# Antibody Fv substitutions against ribosome modulation factor

The target is ribosome modulation factor from *Saccharophagus degradans*.

Target sequence: MKRQKRDHTSRAFTRGYQAGVEGRSRSLCPHSTGEIKQSWLTGWREGREDHWNGFNTLAQVQRISNIS

Starting Fv, numbered sequentially along each chain: VH: QVQLQQSGPRLVRPSQTLSLTCAISGDSLIRPRVSWSWIRQSPSRGLEWLGRTIYYNSWINEYAVSVKSRITVNPDTSRNQFTLQLNSVTPEDTALYYCARYSGSSFSGHFDYWGQGTLVTVSS VL: QSALTQPASVSGSPGQSITISCTGTSSDVEDYDFLTWYQQHPDKAPKVLLYYVDERASGVSSRFSGSKSGNTASLTISGLQAEDQADYHCSSRASIGKFVFGGGTKLTVL

Structure prediction before any mutation:
Amino acid sequence: MKRQKRDHTSRAFTRGYQAGVEGRSRSLCPHSTGEIKQSWLTGWREGREDHWNGFNTLAQVQRISNIS
Amino acid sequence: QVQLQQSGPRLVRPSQTLSLTCAISGDSLIRPRVSWSWIRQSPSRGLEWLGRTIYYNSWINEYAVSVKSRITVNPDTSRNQFTLQLNSVTPEDTALYYCARYSGSSFSGHFDYWGQGTLVTVSS
Amino acid sequence: QSALTQPASVSGSPGQSITISCTGTSSDVEDYDFLTWYQQHPDKAPKVLLYYVDERASGVSSRFSGSKSGNTASLTISGLQAEDQADYHCSSRASIGKFVFGGGTKLTVL
Repeated sequence: MKRQKRDHTSRAFTRGYQAGVEGRSRSLCPHSTGEIKQSWLTGWREGREDHWNGFNTLAQVQRISNIS
Repeated sequence: QVQLQQSGPRLVRPSQTLSLTCAISGDSLIRPRVSWSWIRQSPSRGLEWLGRTIYYNSWINEYAVSVKSRITVNPDTSRNQFTLQLNSVTPEDTALYYCARYSGSSFSGHFDYWGQGTLVTVSS
Repeated sequence: QSALTQPASVSGSPGQSITISCTGTSSDVEDYDFLTWYQQHPDKAPKVLLYYVDERASGVSSRFSGSKSGNTASLTISGLQAEDQADYHCSSRASIGKFVFGGGTKLTVL
């Protein structure tokens, strides 16, 4: 399967997810308006859910071993 | 179609253990980012989240501080159900008890399916 | 006692707009956007209206809208109708992954 080239909204999602899964505040969002901000926040929400479900404890072990 | 079907006794004596069961159809206890909760409702306290269980490599439980010393939520994957045990009940535990599914995906973040409710009275 | 404060009751006439508030601490409301509104008719389980402060659930009328400012979230119902008579609950995820509910608001449509 061919991977598509990422754009800046995709990178924003990934950075938001990283902040969320690490339990960091959404105030770290570097974007003030627009689709890029919404992409960051969407990633952050999903990461925050994973953090609250214990993902940051169990997932850190799994991330080190096999999951990007 | 997801359905949560509750069962258990409606009358419990003070100091006994309240036990309720929530059977799940149309879904599985082990789903990514899905957790299973017990929530109760009374006129004096409104809706009150009691606790939940979730599977993420193992079963992980979280409980409300107000009941943490008395509550257990147990998953049973073989029967596709989960239970509430609340020990040492008093009349203050009289309430309408719900089980509920929480979806933590980025497009949800709320309790999307609820059981029918079980009114439990704690009285002599 | 609830971490989220709602008025016990509100009322309005058909066609009016009403607002129900949900006030908490900064950690309950301002710092996060995991704030949900549920509608509950008599003898029924709660049903989600809005999540993430202002996102409408599938099938929910655009007459329902949400917002927040500081430590207060608001549910606004425009064009009030008789079937809007129900209990309304806000909820939030607290730190450590726990859920809190407001005390609930009974809406009466006169």

All structures and outcomes here are computed predictions of the interface and its quality, with no experiment behind them.

## Trial 1: heavy L29→I, G104→T and S105→R

Heavy L29→I in CDR-H1, with G104→T and S105→R in CDR-H3, is predicted to be tolerated. Heavy T104 rests against target E49, which glycine only grazed, while R105 brushes target E46 and S68. Position 29 stays out of contact. Heavy R33 trades packing on target E46 for contacts with I64, so gains and losses may cancel. The starting design remains the incumbent, the best so far.

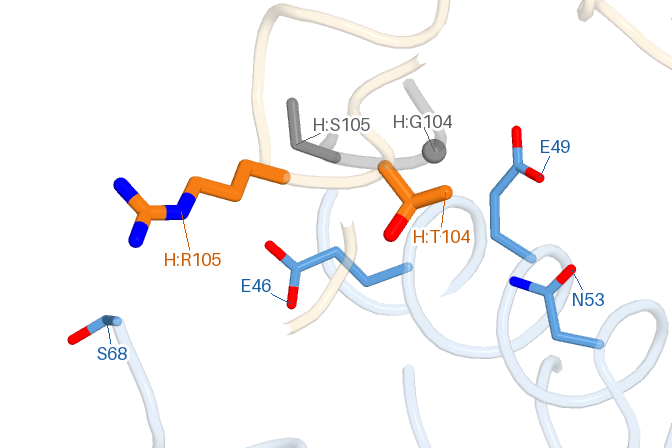
Heavy G104→T and S105→R, with old side chains gray, new ones orange, and target E46, E49, N53 and S68 blue. Dashes in these pictures mark polar contacts in a single prediction; the text counts only contacts that most of the models share.

## Trial 2: light F34→R

The predicted effect of light F34→R in CDR-L1 is strongly negative. The phenylalanine lies against target W44, R45, R48, E49 and W52, along one helix; with arginine, no reliable pose emerges. The substitution probably both removes a central aromatic surface and brings positive charge toward two target arginines.

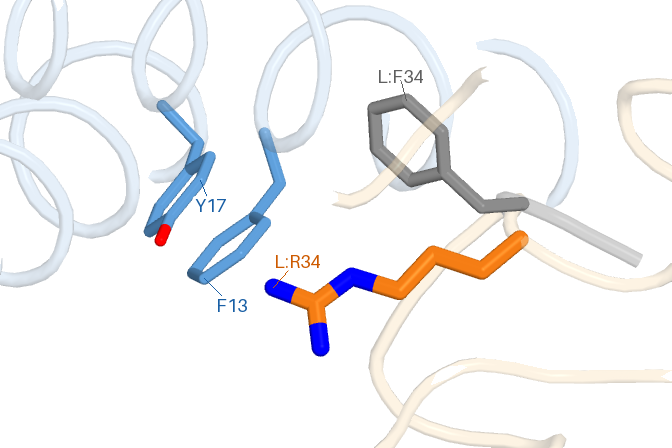
Light F34→R, with the old binder overlaid on the new pose near target F13 and Y17.

## Trial 3: heavy G109→N

Heavy G109→N in CDR-H3 is predicted to be neutral. Asparagine hydrogen-bonds to target E49, which glycine hardly reached, but the pose moves. Light E30 and D31 gain contacts with target W52 and R48 respectively, while light Y32 loses its packing on the helix. The incumbent stays.

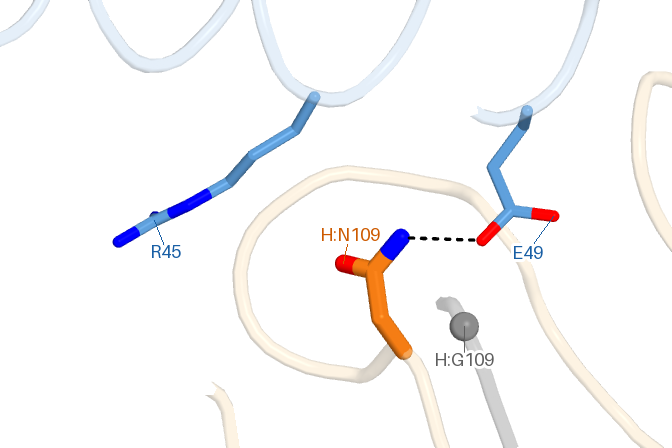
Heavy G109→N beside target R45 and E49.

## Trial 4: heavy R33→Y

In CDR-H1, heavy R33→Y is predicted to be severely damaging. Arginine forms salt bridges with target E46 and D50, and the tyrosine variant cannot be placed with confidence. This acidic pair, one helical turn apart, likely needs a positive partner.

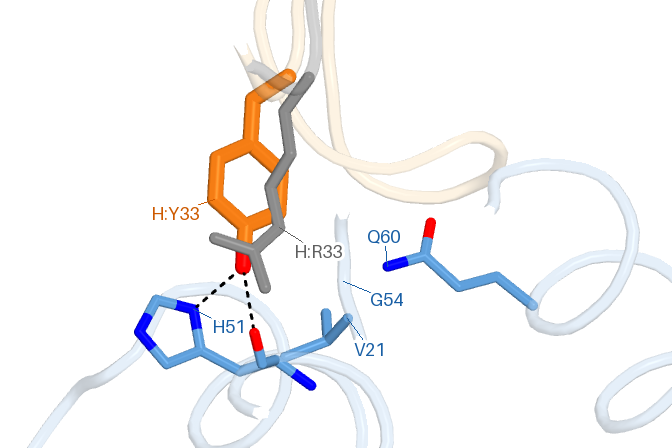
Heavy R33→Y, with the old binder overlaid on the new pose near target V21, H51, G54 and Q60.

## Trial 5: heavy I54→Y

Heavy I54→Y in CDR-H2 has a large negative predicted effect. Isoleucine sits against target N53, whereas tyrosine leaves the docking uncertain. The site may be sensitive to side-chain shape, though no dependable structure confirms this.

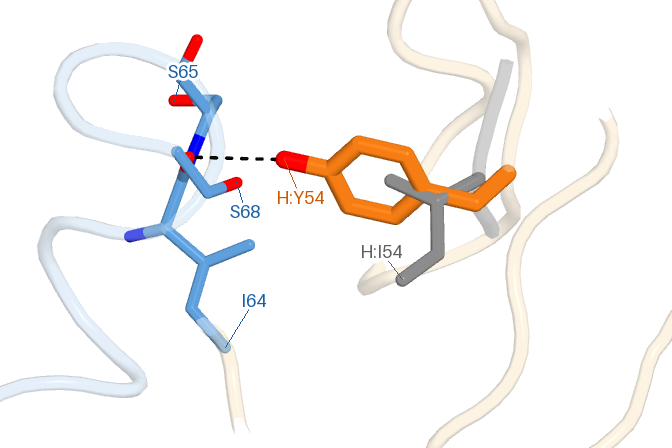
Heavy I54→Y, with the old binder overlaid on the new pose near target I64, S65 and S68.

## Trial 6: heavy I54→V, Y56→H and G104→T

Combining heavy I54→V and Y56→H in CDR-H2 with G104→T is predicted to be very damaging. In the incumbent, heavy I54 meets target N53 and heavy Y56 covers target F55 and A59; the variant has no trustworthy pose. Because T104 is tolerated in trial 1, suspicion falls on the two smaller CDR-H2 side chains, without separating them.

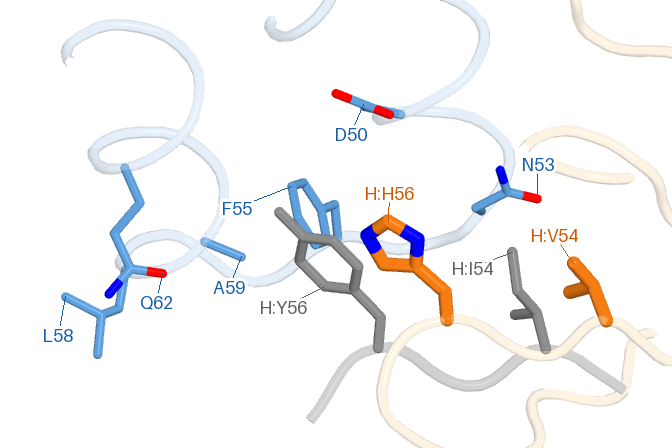
Heavy Y56→H and I54→V near target D50, N53, F55 and A59.

## Trial 7: heavy I60→R, G104→T and S105→R

Heavy I60→R in CDR-H2, joined by G104→T and S105→R, is predicted to be advantageous. Where isoleucine skimmed target N53, R60 hydrogen-bonds to the target G54 backbone and leans on F55. Heavy T104 packs against target E49, and heavy R105, unlike serine, reaches target I67. Heavy S106 adds a backbone hydrogen bond to target E46.

Trial 1 shares the CDR-H3 pair but also changes position 29, so it does not isolate R60. All three substitutions enter the incumbent.

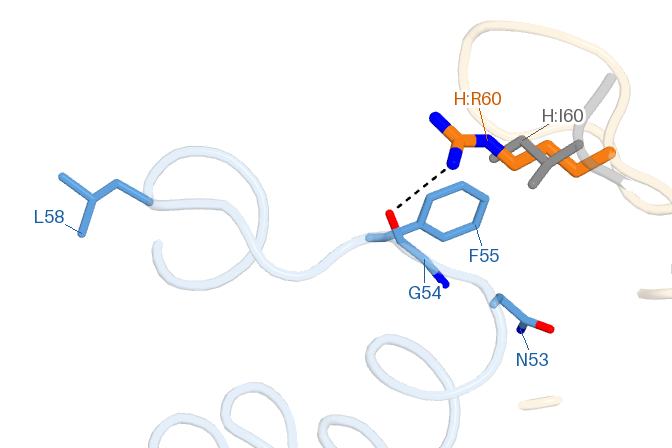
Heavy I60→R beside target N53, G54, F55 and L58.

## Trial 8: heavy R33→K, R52→F and R105→N

Heavy R33→K, R52→F and R105→N, one in each heavy CDR, leave the prediction about level. Lysine keeps both salt bridges to target E46 and D50, supporting the idea that charge matters at 33. Heavy F52 cannot make arginine's hydrogen bond to target N53, though heavy Y56 now packs there. Heavy N105 gives up target I67. None of these is retained.

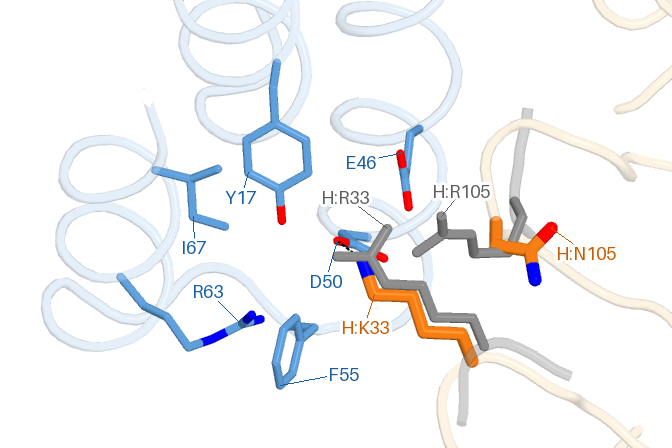
Heavy R33→K and R105→N near target E46, D50, R63 and I67.

## Trial 9: heavy R52→M and R60→N, light D33→W

For heavy R52→M and R60→N with light D33→W in CDR-L1, the predicted effect is negative. The heavy substitutions drop hydrogen bonds to target N53 and G54. Tryptophan adds packing against target W44 but forfeits aspartate's salt bridge to R45. The pose shifts, and heavy R33 loses its bridge to target D50. These combined polar losses plausibly outweigh the added surface.

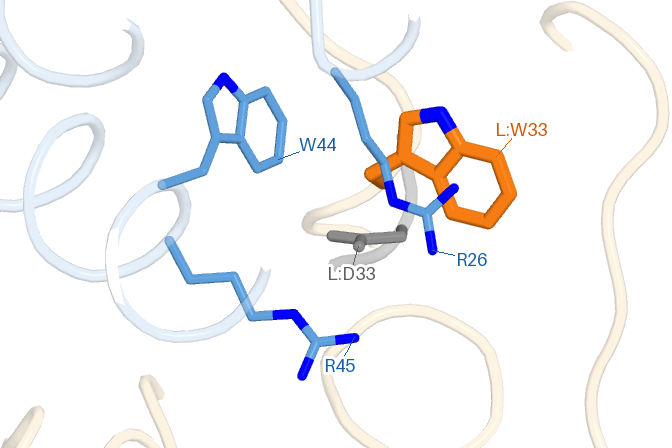
Light D33→W beside target R26, W44 and R45.

## Trial 10: heavy V34→I and R60→I, light K98→G

Heavy V34→I in CDR-H1, the reversion R60→I and light K98→G in CDR-L3 are together predicted to be damaging. Heavy 60 lets go of target G54 and F55, while the other two positions have no lasting contact before or after. The Fv moves, and light D33 loses its salt bridge to target R45. Indirect effects on loop shape could contribute, so the cause stays unassigned.

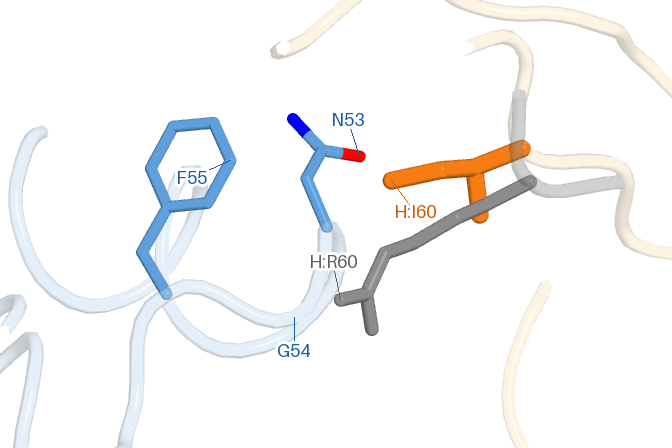
Heavy R60→I near target N53, G54 and F55.

## Trial 11: heavy L29→I, light E55→K and I96→S

The predicted effect of heavy L29→I, light E55→K in CDR-L2 and light I96→S in CDR-L3 is positive. The first two make no stable target contact, and light 96 only grazes target W52 with either side chain. Elsewhere, light D33 gains a salt bridge to target R26 and packing on W44, while light E30 loses its backbone hydrogen bond to R26. The substituted residues' own contacts do not explain the gain. This variant becomes the incumbent.

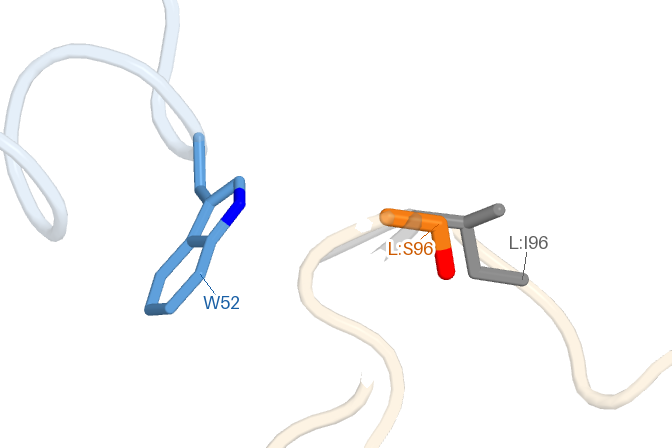
Light I96→S beside target W52.

## Trial 12: heavy Y56→S and Y102→R, light S95→P

Heavy Y56→S, heavy Y102→R in CDR-H3 and light S95→P in CDR-L3 are predicted to be tolerated. Each keeps its partner, which may be why. Serine still touches target F55, arginine replaces tyrosine's hydrogen bond and packing at target E49 with a salt bridge, and proline preserves the backbone hydrogen bond to target W52. The incumbent is unchanged.

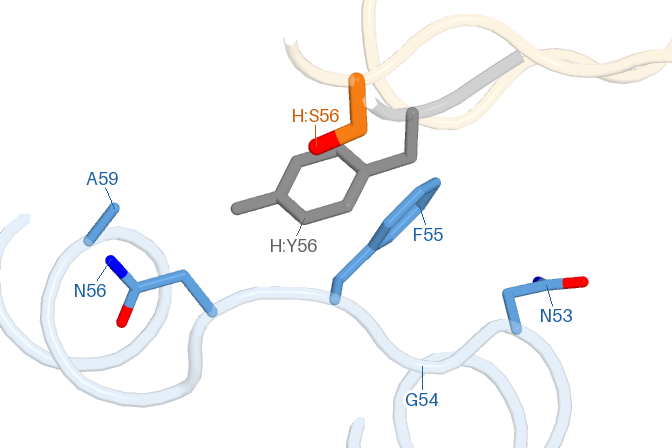
Heavy Y56→S near target N53, F55 and A59.

## Trial 13: light Y52→K

Light Y52→K in CDR-L2 has a negative predicted effect. The tyrosine lies against target R45, whereas lysine merely brushes T42. The pose shifts, breaking the bridge between heavy R33 and target D50. An aromatic ring probably suits the target arginine better than another positive charge does.

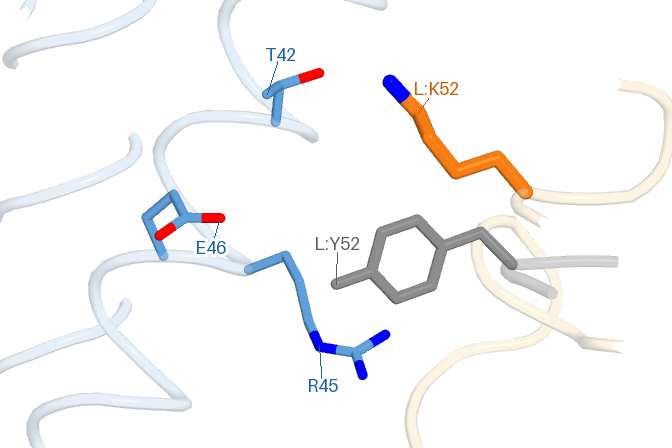
Light Y52→K beside target T42, R45 and E46.

## Trial 14: heavy R60→I and F107→I, light F99→W

With heavy R60→I, heavy F107→I in CDR-H3 and light F99→W in CDR-L3, the predicted effect is neutral. Heavy I60 gives up the hydrogen bond to target G54 but settles against F55; the other two positions stay off the target. Arginine at 60 therefore seems dispensable in this background, a caution against blaming it alone for trial 10. The set is not carried forward.

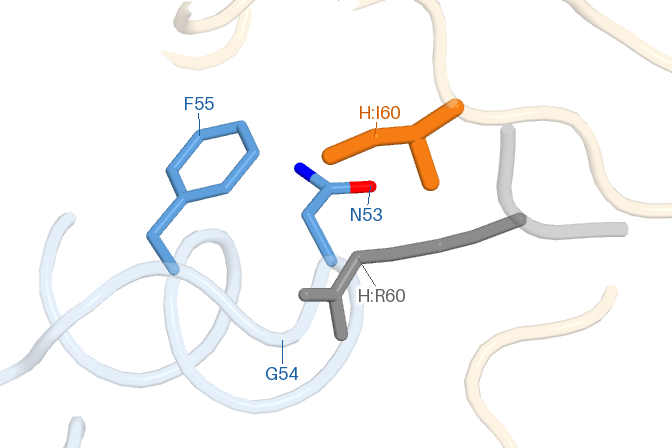
Heavy R60→I with target N53, G54 and F55.

## Trial 15: light A94→G

Light A94→G in CDR-L3 is predicted to be slightly advantageous. Both residues scarcely touch target W52, and the differences appear in CDR-L1. Light E30 recovers its backbone hydrogen bond to target R26. Light Y32 hydrogen-bonds to target R48 and packs against W44, which light D33 releases. Glycine may give the neighbouring loop room to settle, and it joins the incumbent.

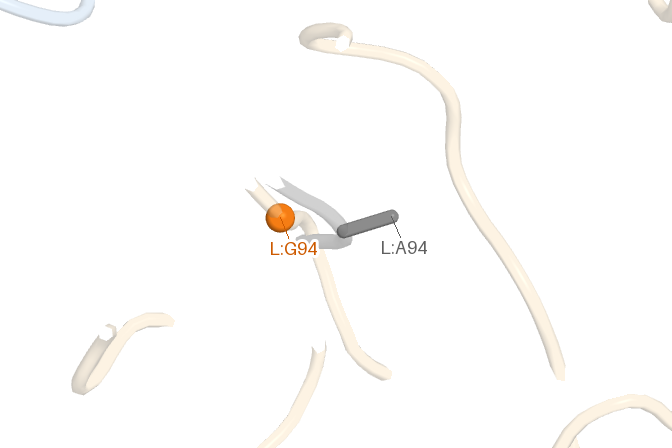
Light A94→G, with no target residue near enough to draw.

## Trial 16: heavy R60→L, light Y32→L and D33→E

Heavy R60→L with light Y32→L and D33→E is predicted to be tolerated. Heavy 60 exchanges target G54 for N53 and I67. Light L32 loses all of tyrosine's contacts with target W44, R48 and W52. However, the longer light E33 bridges both target R26 and R45, and light E30 pairs with target R48. Extra charge pairing may offset the missing ring. The incumbent stands.

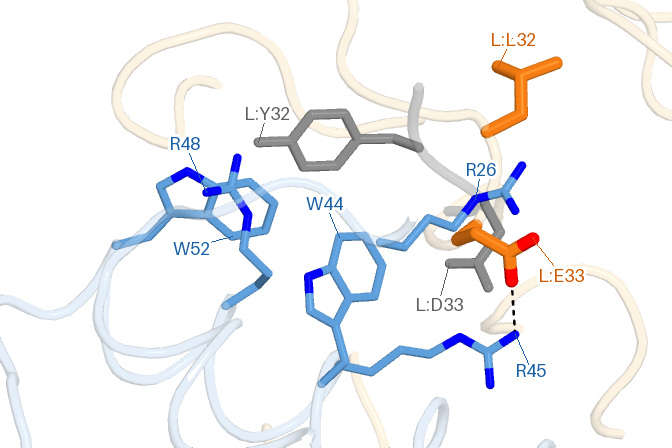
Light D33→E and Y32→L near target R26, W44, R45, R48 and W52.

## The final design

The best design is the incumbent from trial 15, carrying heavy L29→I, I60→R, G104→T and S105→R, and light E55→K, A94→G and I96→S. Their combined predicted effect relative to the start is strongly positive, although confidence in the modelled interface is moderate.

Final Fv: VH: QVQLQQSGPRLVRPSQTLSLTCAISGDSIIRPRVSWSWIRQSPSRGLEWLGRTIYYNSWRNEYAVSVKSRITVNPDTSRNQFTLQLNSVTPEDTALYYCARYSTRSFSGHFDYWGQGTLVTVSS VL: QSALTQPASVSGSPGQSITISCTGTSSDVEDYDFLTWYQQHPDKAPKVLLYYVDKRASGVSSRFSGSKSGNTASLTISGLQAEDQADYHCSSRGSSGKFVFGGGTKLTVL

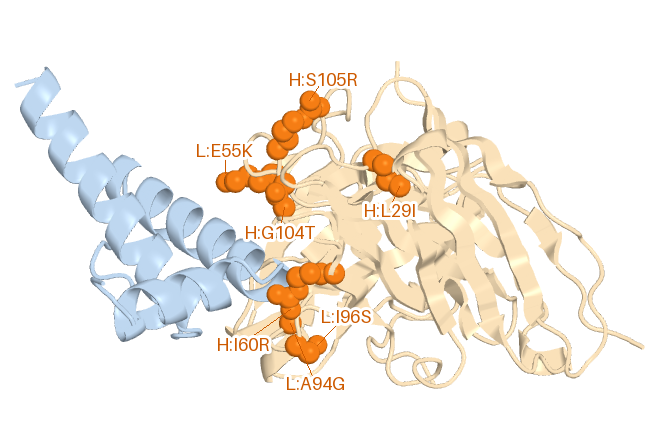
The final complex, with the target pale blue, the binder pale orange and side chains that differ from the start as orange spheres.

## What this target wants

The predictions favor a binder that matches both the acidic and the aromatic, basic sides of the target helix spanning W44 to N53. On the acidic side, they favor arginine or lysine at heavy 33 for target E46 and D50. Target E49 is met by light R93 and a hydrogen-bonding or positive side chain at heavy 102.

On the other side, they favor aromatic rings at light 34, against target W44, R48 and W52, and at light 52, against target R45. An acid at light 33 suits target R45 and R26. At the helix end, heavy I54 against target N53 is best preserved, while heavy 52, 56 and 60 and light 32 accept changes in some combinations. Positions with little direct contact can also help, as glycine at light 94 modestly does.

The predictions argue against positive charge at light 34 or 52, tyrosine at heavy 33 or 54, shrinking heavy 54 and 56 together, and giving up the light 33 acid along with the CDR-H2 hydrogen bonds.